# Nanobody replacements against a bacterial YcfA-like protein

The binder covers a largely helical surface of a bacterial YcfA-like protein, taking in stretches near both ends of the chain. Hydrophobic side chains there lie among lysines and acidic residues. The binder is a 122-residue nanobody, numbered sequentially rather than by an antibody scheme.

Target: MTKIDKLIARLLAKPKDLTFDELVAIFKSFGFEVGNKGKTSGSRVEFYSEELDISFYTHKPHPSSIVKSYVIKEVIVFLKEKELL

Starting design: QVQLVESGGGLVQAGGSLRLSCAASGSLFRIILMGWYRQAPGKQRELVAVITSNGKRYYADSVEGRSTISSDNAKNTVYLQLSSLKPEDTAVYYCNADAVGPSGKRRLYEYWGQGTQVTVSS

The predicted pose of the binder on its target:
């Protein structure tokens, strides 16, 4: 398996230690771009696919870099609903 | 809701093979992911293999090249073929499934089997 396939496998196992950087890498592997908008949404993150014209919104984890469990579950459902899994 | 029943565990000599089965039953929303995990004594439960609804398969490094996950849609059953077994593969093996409820909700429901013991002797 490739490095990105291993990251996807980690996501699907619902790990307690998935980092935000790992989540970014996973979304980029599906063709999403990462960005922030607006000054009042400093922690707010958009994962946007221009090809599919869809977005996933979340917040950077704080104070740690660890993605919360409910976010991982939401990402799995999102990817499945968009037929990327 | 979903019920998962594992079978096929047992005692096997190193270098041997086993095929584990997991039958899903009950009220099925939409199973989107099925997989196998294992837990050895004193260790955390770890992924072994997972198969997505679009047929993509993912394996842990520890079993890559020595395991194959497959499904039989007609029987709502997932299989894990283990080969070239080592004593380090001794663990309780659990079937796992993720399902999505009715349309309009993004809630992921997670189901686990009771586990089946695999023991690999030297």
């Amino acid at each position: 398996m490739t490095k990105i396939d291993k990251l996807i496998a980690r996501l699907l196992a619902k790990p307690k230690d998935l980092t935000f950087d790992e989540l970014v890498a996973i979304f980029k592997s599906f063709g999403f771009e990462v960005g922030n908008k607006g000054k009042t949404s400093g922690s707010r993150v958009e994962f946007y696919s221009e090809e599919l014209d869809i977005s996933f919104y979340t917040h950077k984890p704080h104070p740690s870099s660890i993605v919360k469990s409910y976010v991982i579950k939401e990402v799995i459902v999102f990817l499945k609903e968009k037929e990327l899994l | 809701q979903v019920q998962l029943v594992e079978s096929g565990g047992g005692l096997v000599q190193a270098g041997g093979s086993l095929r584990l089965s997991c039958a899903a039953s009950g009220s099925l929303f939409r199973i989107i992911l099925m997989g196998w995990y294992r837990q050895a004594p004193g260790k955390q439960r770890e992924l072994v293999a997972v198969i997505t609804s679009n047929g993509k398969r993912y394996y842990a490094d520890s079993v890559e090249g020595r395991s194959t996950i497959s499904s039989d849609n007609a029987k709502n059953t997932v299989y894990l073929q283990l080969s070239s077994l080592k004593p380090e593969d001794t663990a309780v093996y659990y079937c796992n499934a993720d399902a999505v409820g009715p349309s309009g909700k993004r809630r992921l429901y997670e189901y686990w089997g009771q586990g089946t013991q695999v023991t690999v002797s030297s």

Every structure and every gain, loss or tie described here is computed, not measured. The starting sequence is the first working design, and each new design is made from the best so far and compared with it.

## 1. Position 54

N to K at position 54, in CDR2, leaves predicted binding about the same. The asparagine rests against target L85 and hydrogen-bonds to its backbone. Lysine keeps the packing but bonds to the backbone of target E83, so one polar contact apparently substitutes for another. The replacement is not kept.

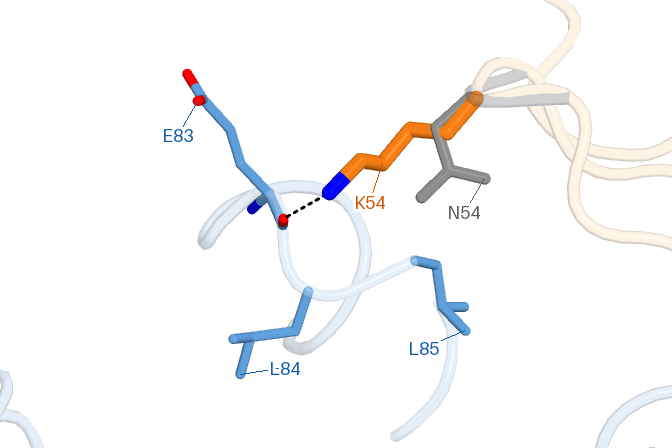
N to K at position 54 near target E83, L84 and L85, with the old side chain gray, the new one orange and target residues blue. Each close-up shows one of several predicted models, with close polar atoms joined by dashes; the discussion ignores those that don't recur across predictions.

## 2. Positions 33 and 58

With L to A at position 33 (CDR1) and Y to F at position 58 (CDR2), the design is predicted to bind about as well. Alanine gives up the leucine's contact with target L12. Phenylalanine loses target M1 but still covers D5, I8, A9 and L12. New CDR3 contacts, including binder V100 against target V77, may offset these losses. Neither replacement is kept.

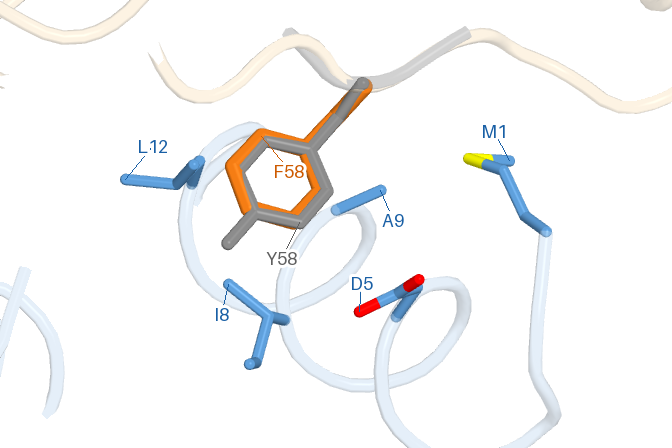
Y to F at position 58, with target M1, D5, I8, A9 and L12.

## 3. Position 98

D to N at position 98, in CDR3, makes the design less likely to bind, by the model. The aspartate forms a salt bridge with target K14, whereas the variant has no reliably modelled complex. Asparagine is similar in shape but neutral, which suggests that the charge matters. D98 stays.

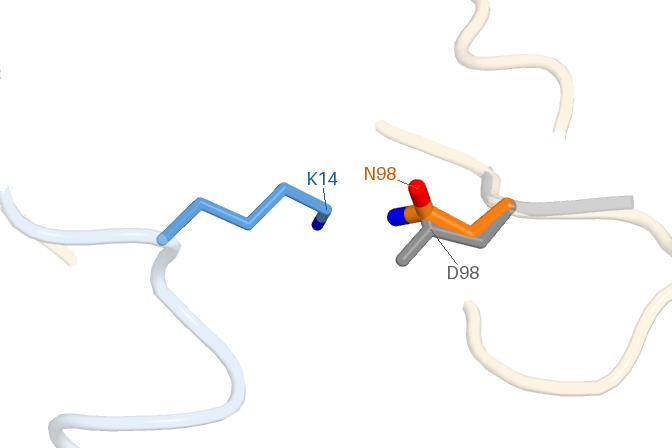
D to N at position 98, overlaid on the earlier pose beside target K14.

## 4. Position 58

Predicted binding is far weaker with Y to E at position 58. The tyrosine spreads across target M1, D5, I8, A9 and L12, and with glutamate the model finds no convincing placement. A carboxylate probably suits neither this mostly nonpolar patch nor the like charge of target D5. The working design stands.

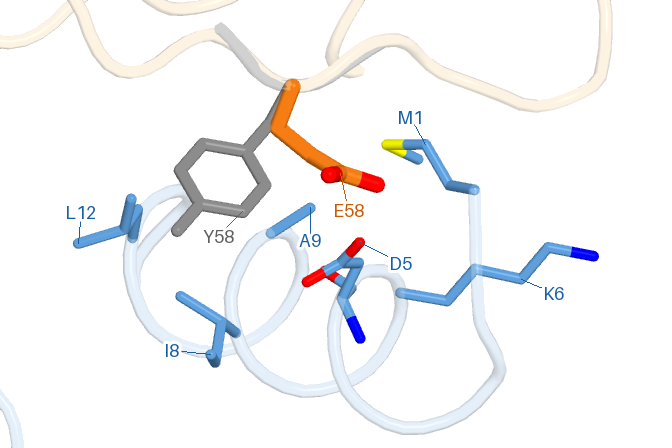
Y to E at position 58, overlaid on the earlier pose with target M1, D5, K6, I8, A9 and L12.

## 5. Positions 30 and 33

R to S at position 30 and L to A at position 33, both in CDR1, give stronger predicted binding. Neither arginine nor serine touches the target consistently, and alanine again loses target L12. In CDR3, binder L108 gains target K14, and E110 bridges to target K73. Those contacts also appear in design 2, which only ties, so they do not fully explain the gain. Neither replacement is tested alone, and both enter the working design.

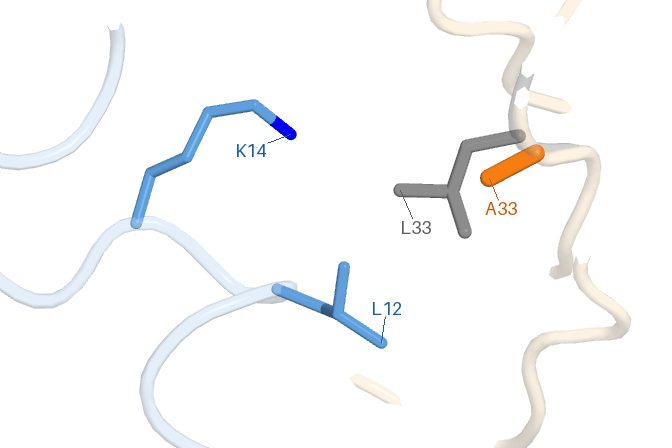
L to A at position 33, with target L12 and K14.

## 6. Position 57

R to V at position 57, in CDR2, makes little difference to predicted binding. Both side chains only graze target M1, so the charge and length probably contribute little. R57 remains.

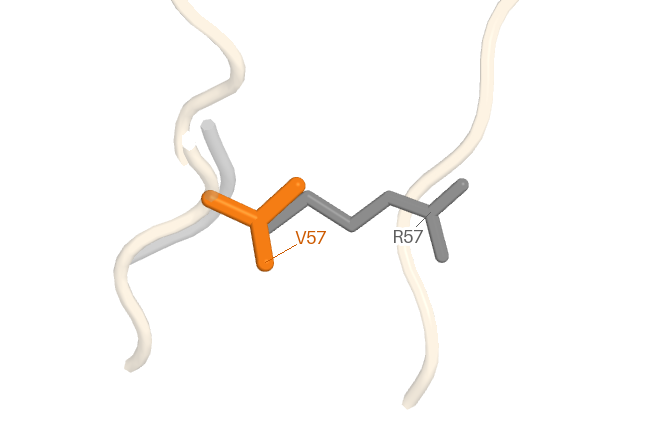
R to V at position 57, with no target residue near enough to draw.

## 7. Position 110

After E to D at position 110, in CDR3, the design is predicted to bind worse. Glutamate lies against target K14 and forms a salt bridge with target K73, while aspartate holds no lasting contact. The charge is unchanged, so the shorter reach is the likely cause. E110 stays.

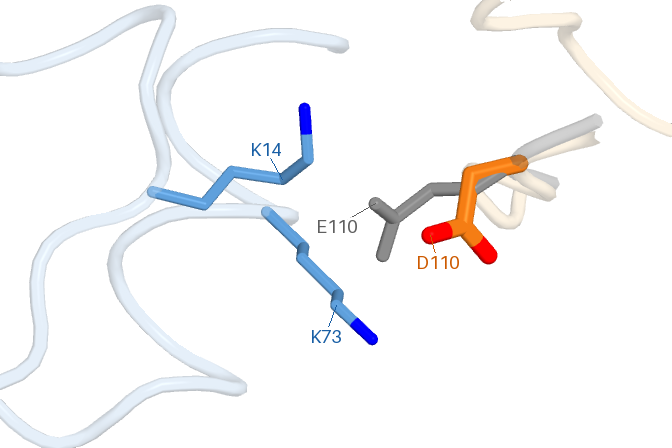
E to D at position 110, with target K14 and K73.

## 8. Position 58

Y to W at position 58 leaves the design much less likely to bind, by the model. Tryptophan retains target D5, I8, A9 and L12 but loses M1. Binder K56 gains a hydrogen bond to the backbone of target L84, while binder L108 leaves target I76. Phenylalanine also loses M1 in design 2 without a net penalty, so the larger ring may instead disturb how the binder sits. The replacement is dropped.

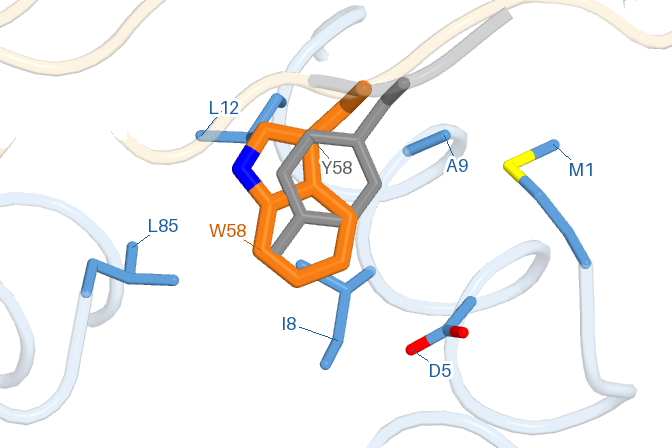
Y to W at position 58, with target M1, D5, I8, A9, L12 and L85.

## 9. Position 110

With E to P at position 110, predicted binding is much weaker. The glutamate engages target K14 and K73, and the proline variant yields no dependable pose. Like aspartate, proline presumably cannot reach these lysines. It also removes the charge and constrains the backbone, which may explain the larger loss. The working design is unchanged.

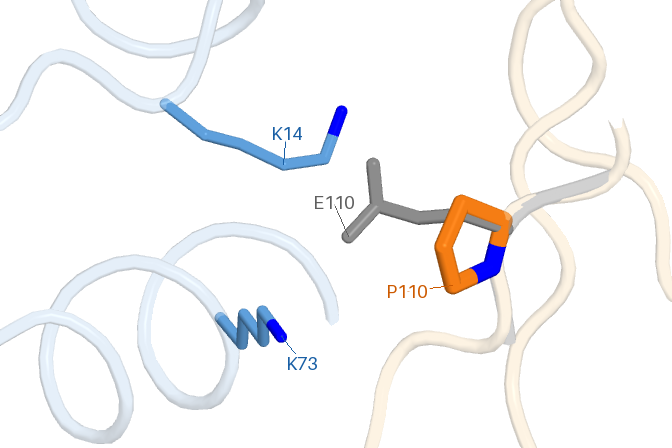
E to P at position 110, overlaid on the earlier pose with target K14 and K73.

## 10. Position 58

Y to I at position 58 makes the design more likely to bind, by the model. Isoleucine keeps target M1, D5 and I8 but releases A9 and L12. Binder V50 now meets target L12, and binder I32 reaches target I76 and L85. Meanwhile, the framework's Y37 leaves target A13, and its L47 leaves target A9 and A13. A compact hydrophobic residue seems to let the loops settle differently, without the bulk of tryptophan or the charge of glutamate. I58 joins the working design.

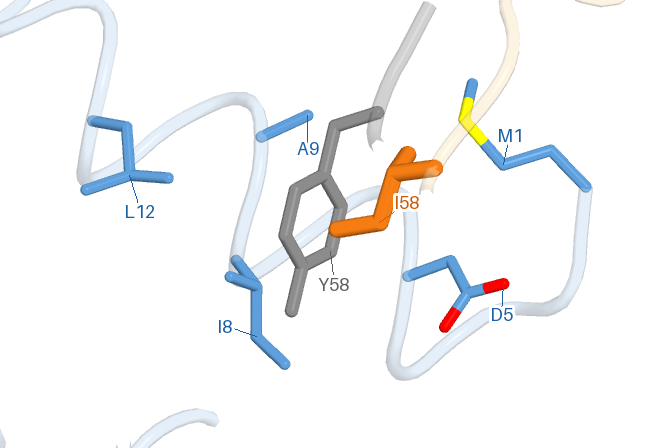
Y to I at position 58, with target M1, D5, I8, A9 and L12.

## 11. Position 105

The design with K to P at position 105, in CDR3, is predicted to bind better. Neither residue makes steady contact with the target, though binder A33 now touches target L12. Proline might stiffen the loop in a useful shape, but the contacts do not establish a cause. P105 is carried forward.

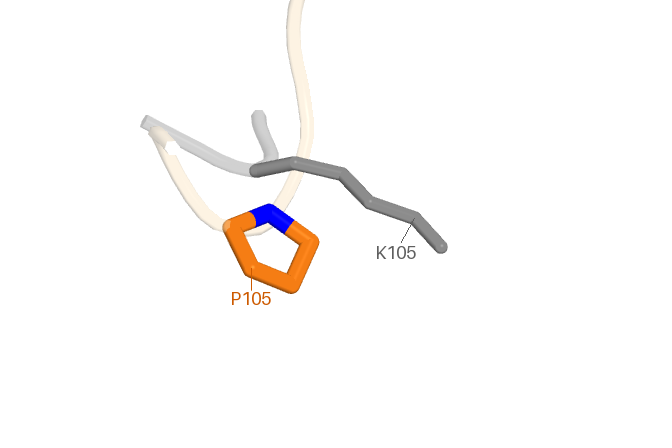
K to P at position 105, with no target residue in drawing range.

## 12. Position 108

L to I at position 108, in CDR3, makes predicted binding far weaker. Leucine nestles among target K14, K73, I76 and V77, while the isoleucine variant cannot be placed with confidence. The two are equal in size and similarly hydrophobic, so branching closer to the backbone probably spoils the fit. L108 stays.

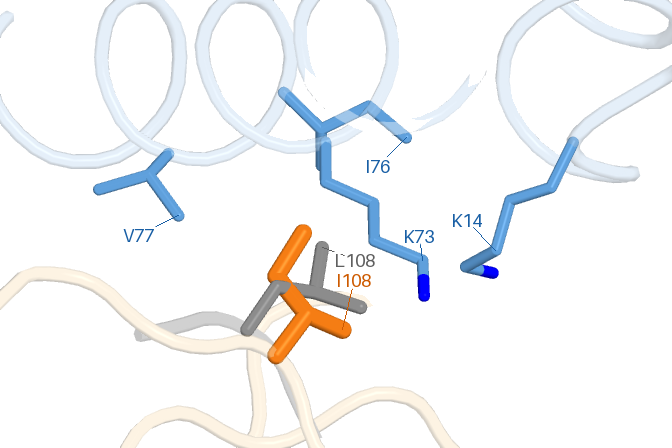
L to I at position 108, overlaid on the earlier pose with target K14, K73, I76 and V77.

## 13. Position 53

With S to L at position 53, in CDR2, the design is predicted to bind much worse. Serine sits against target K80 and hydrogen-bonds to it and to the backbone of target L85. Leucine gives no trustworthy complex. It cannot form those side-chain bonds, and its bulk may crowd a tight space. The replacement is discarded.

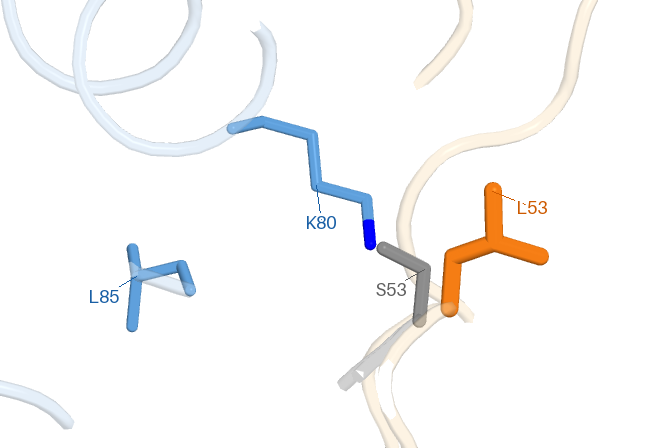
S to L at position 53, overlaid on the earlier pose with target K80 and L85.

## 14. Positions 53 and 56

Predicted binding is stronger with S to A at position 53 and K to R at position 56, both in CDR2. Alanine loses the serine's hydrogen bonds but stays against target K80, which now bonds to binder S30. Arginine preserves the lysine's salt bridge to target D5 and packing on I8, and also reaches target I4. Binder I32 loses target L85.

Neither replacement can be credited alone, although the tolerance of alanine points to size as leucine's problem in design 13. Both pass into the working design.

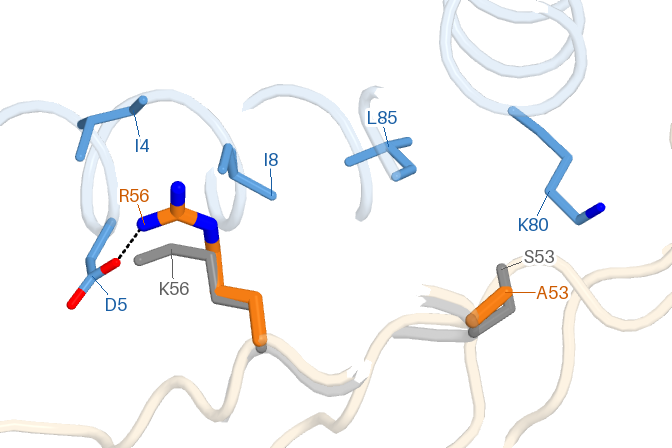
S to A at position 53 and K to R at position 56, with target I4, D5, I8, K80 and L85.

## 15. Position 106

R to K at position 106, in CDR3, leaves the design about as likely to bind, by the model. Arginine lies against target E81 and forms a salt bridge with it, whereas lysine only brushes target V77 and E81. Binder I32 regains target L85. The bridge appears dispensable, or its loss is compensated. R106 is retained.

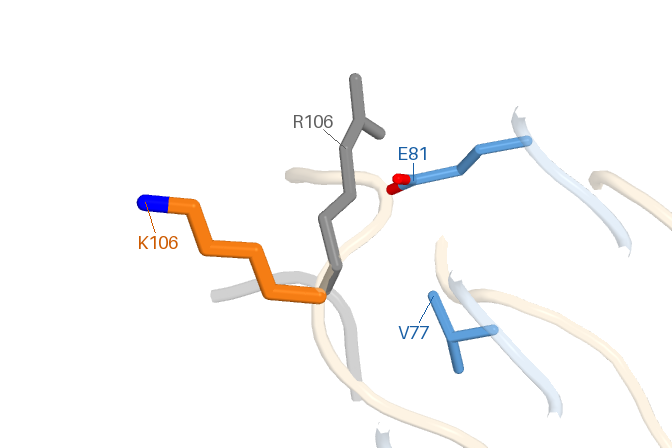
R to K at position 106, with target V77 and E81.

## 16. Position 103

S to D at position 103, in CDR3, has no clear effect on predicted binding. Neither residue has a persistent target contact, so the added charge probably finds no partner. The replacement is not kept.

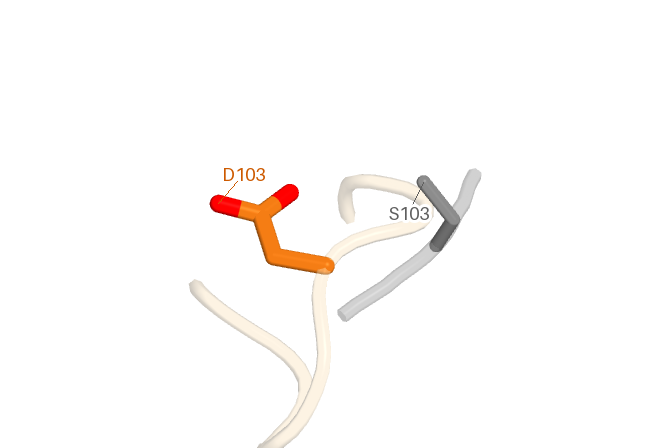
S to D at position 103, with no target residue close enough to show.

## The resulting design

Design 14 is the best overall. It is predicted to bind far better than the start, and its interface is modelled with confidence. It carries the new residues S30, A33, A53, R56, I58 and P105.

Final design: QVQLVESGGGLVQAGGSLRLSCAASGSLFSIIAMGWYRQAPGKQRELVAVITANGRRIYADSVEGRSTISSDNAKNTVYLQLSSLKPEDTAVYYCNADAVGPSGPRRLYEYWGQGTQVTVSS

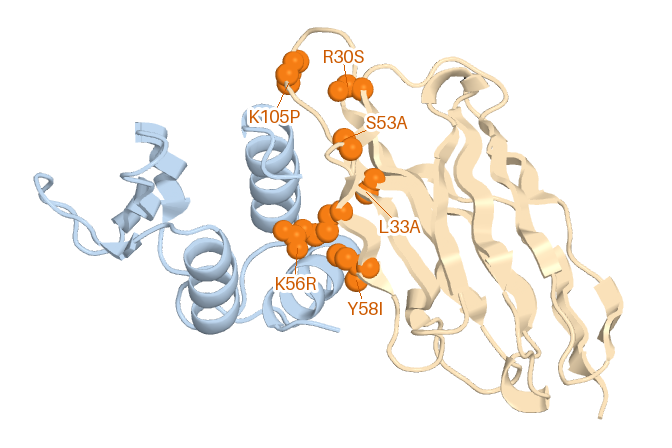
The final complex, with the target pale blue, the binder pale orange and side chains that differ from the start as orange spheres.

## What the predictions favor

On the target's N-terminal side, the predictions favor a compact hydrophobic residue at binder position 58, against target M1, D5 and I8. Beside it, binder R56 pairs with target D5 and covers I4 and I8, while binder V50 meets target L12.

The target's K14, K73, I76 and V77 favor leucine at binder position 108. Acidic residues at 98 and 110 complement the lysines, with both bridging to target K14 in the final model, and position 110 appears to need glutamate's length.

Near the target's C-terminus, a small residue at binder position 53 fits against target K80, which binder S30 and I32 also engage. Binder N54 hydrogen-bonds to the backbone of target E83 to L85, though lysine is tolerated there. Away from steady contact, proline is favored at binder position 105.

The binder replacements to avoid, by these predictions, are glutamate or tryptophan at 58, leucine at 53, isoleucine at 108, asparagine at 98, and aspartate or proline at 110.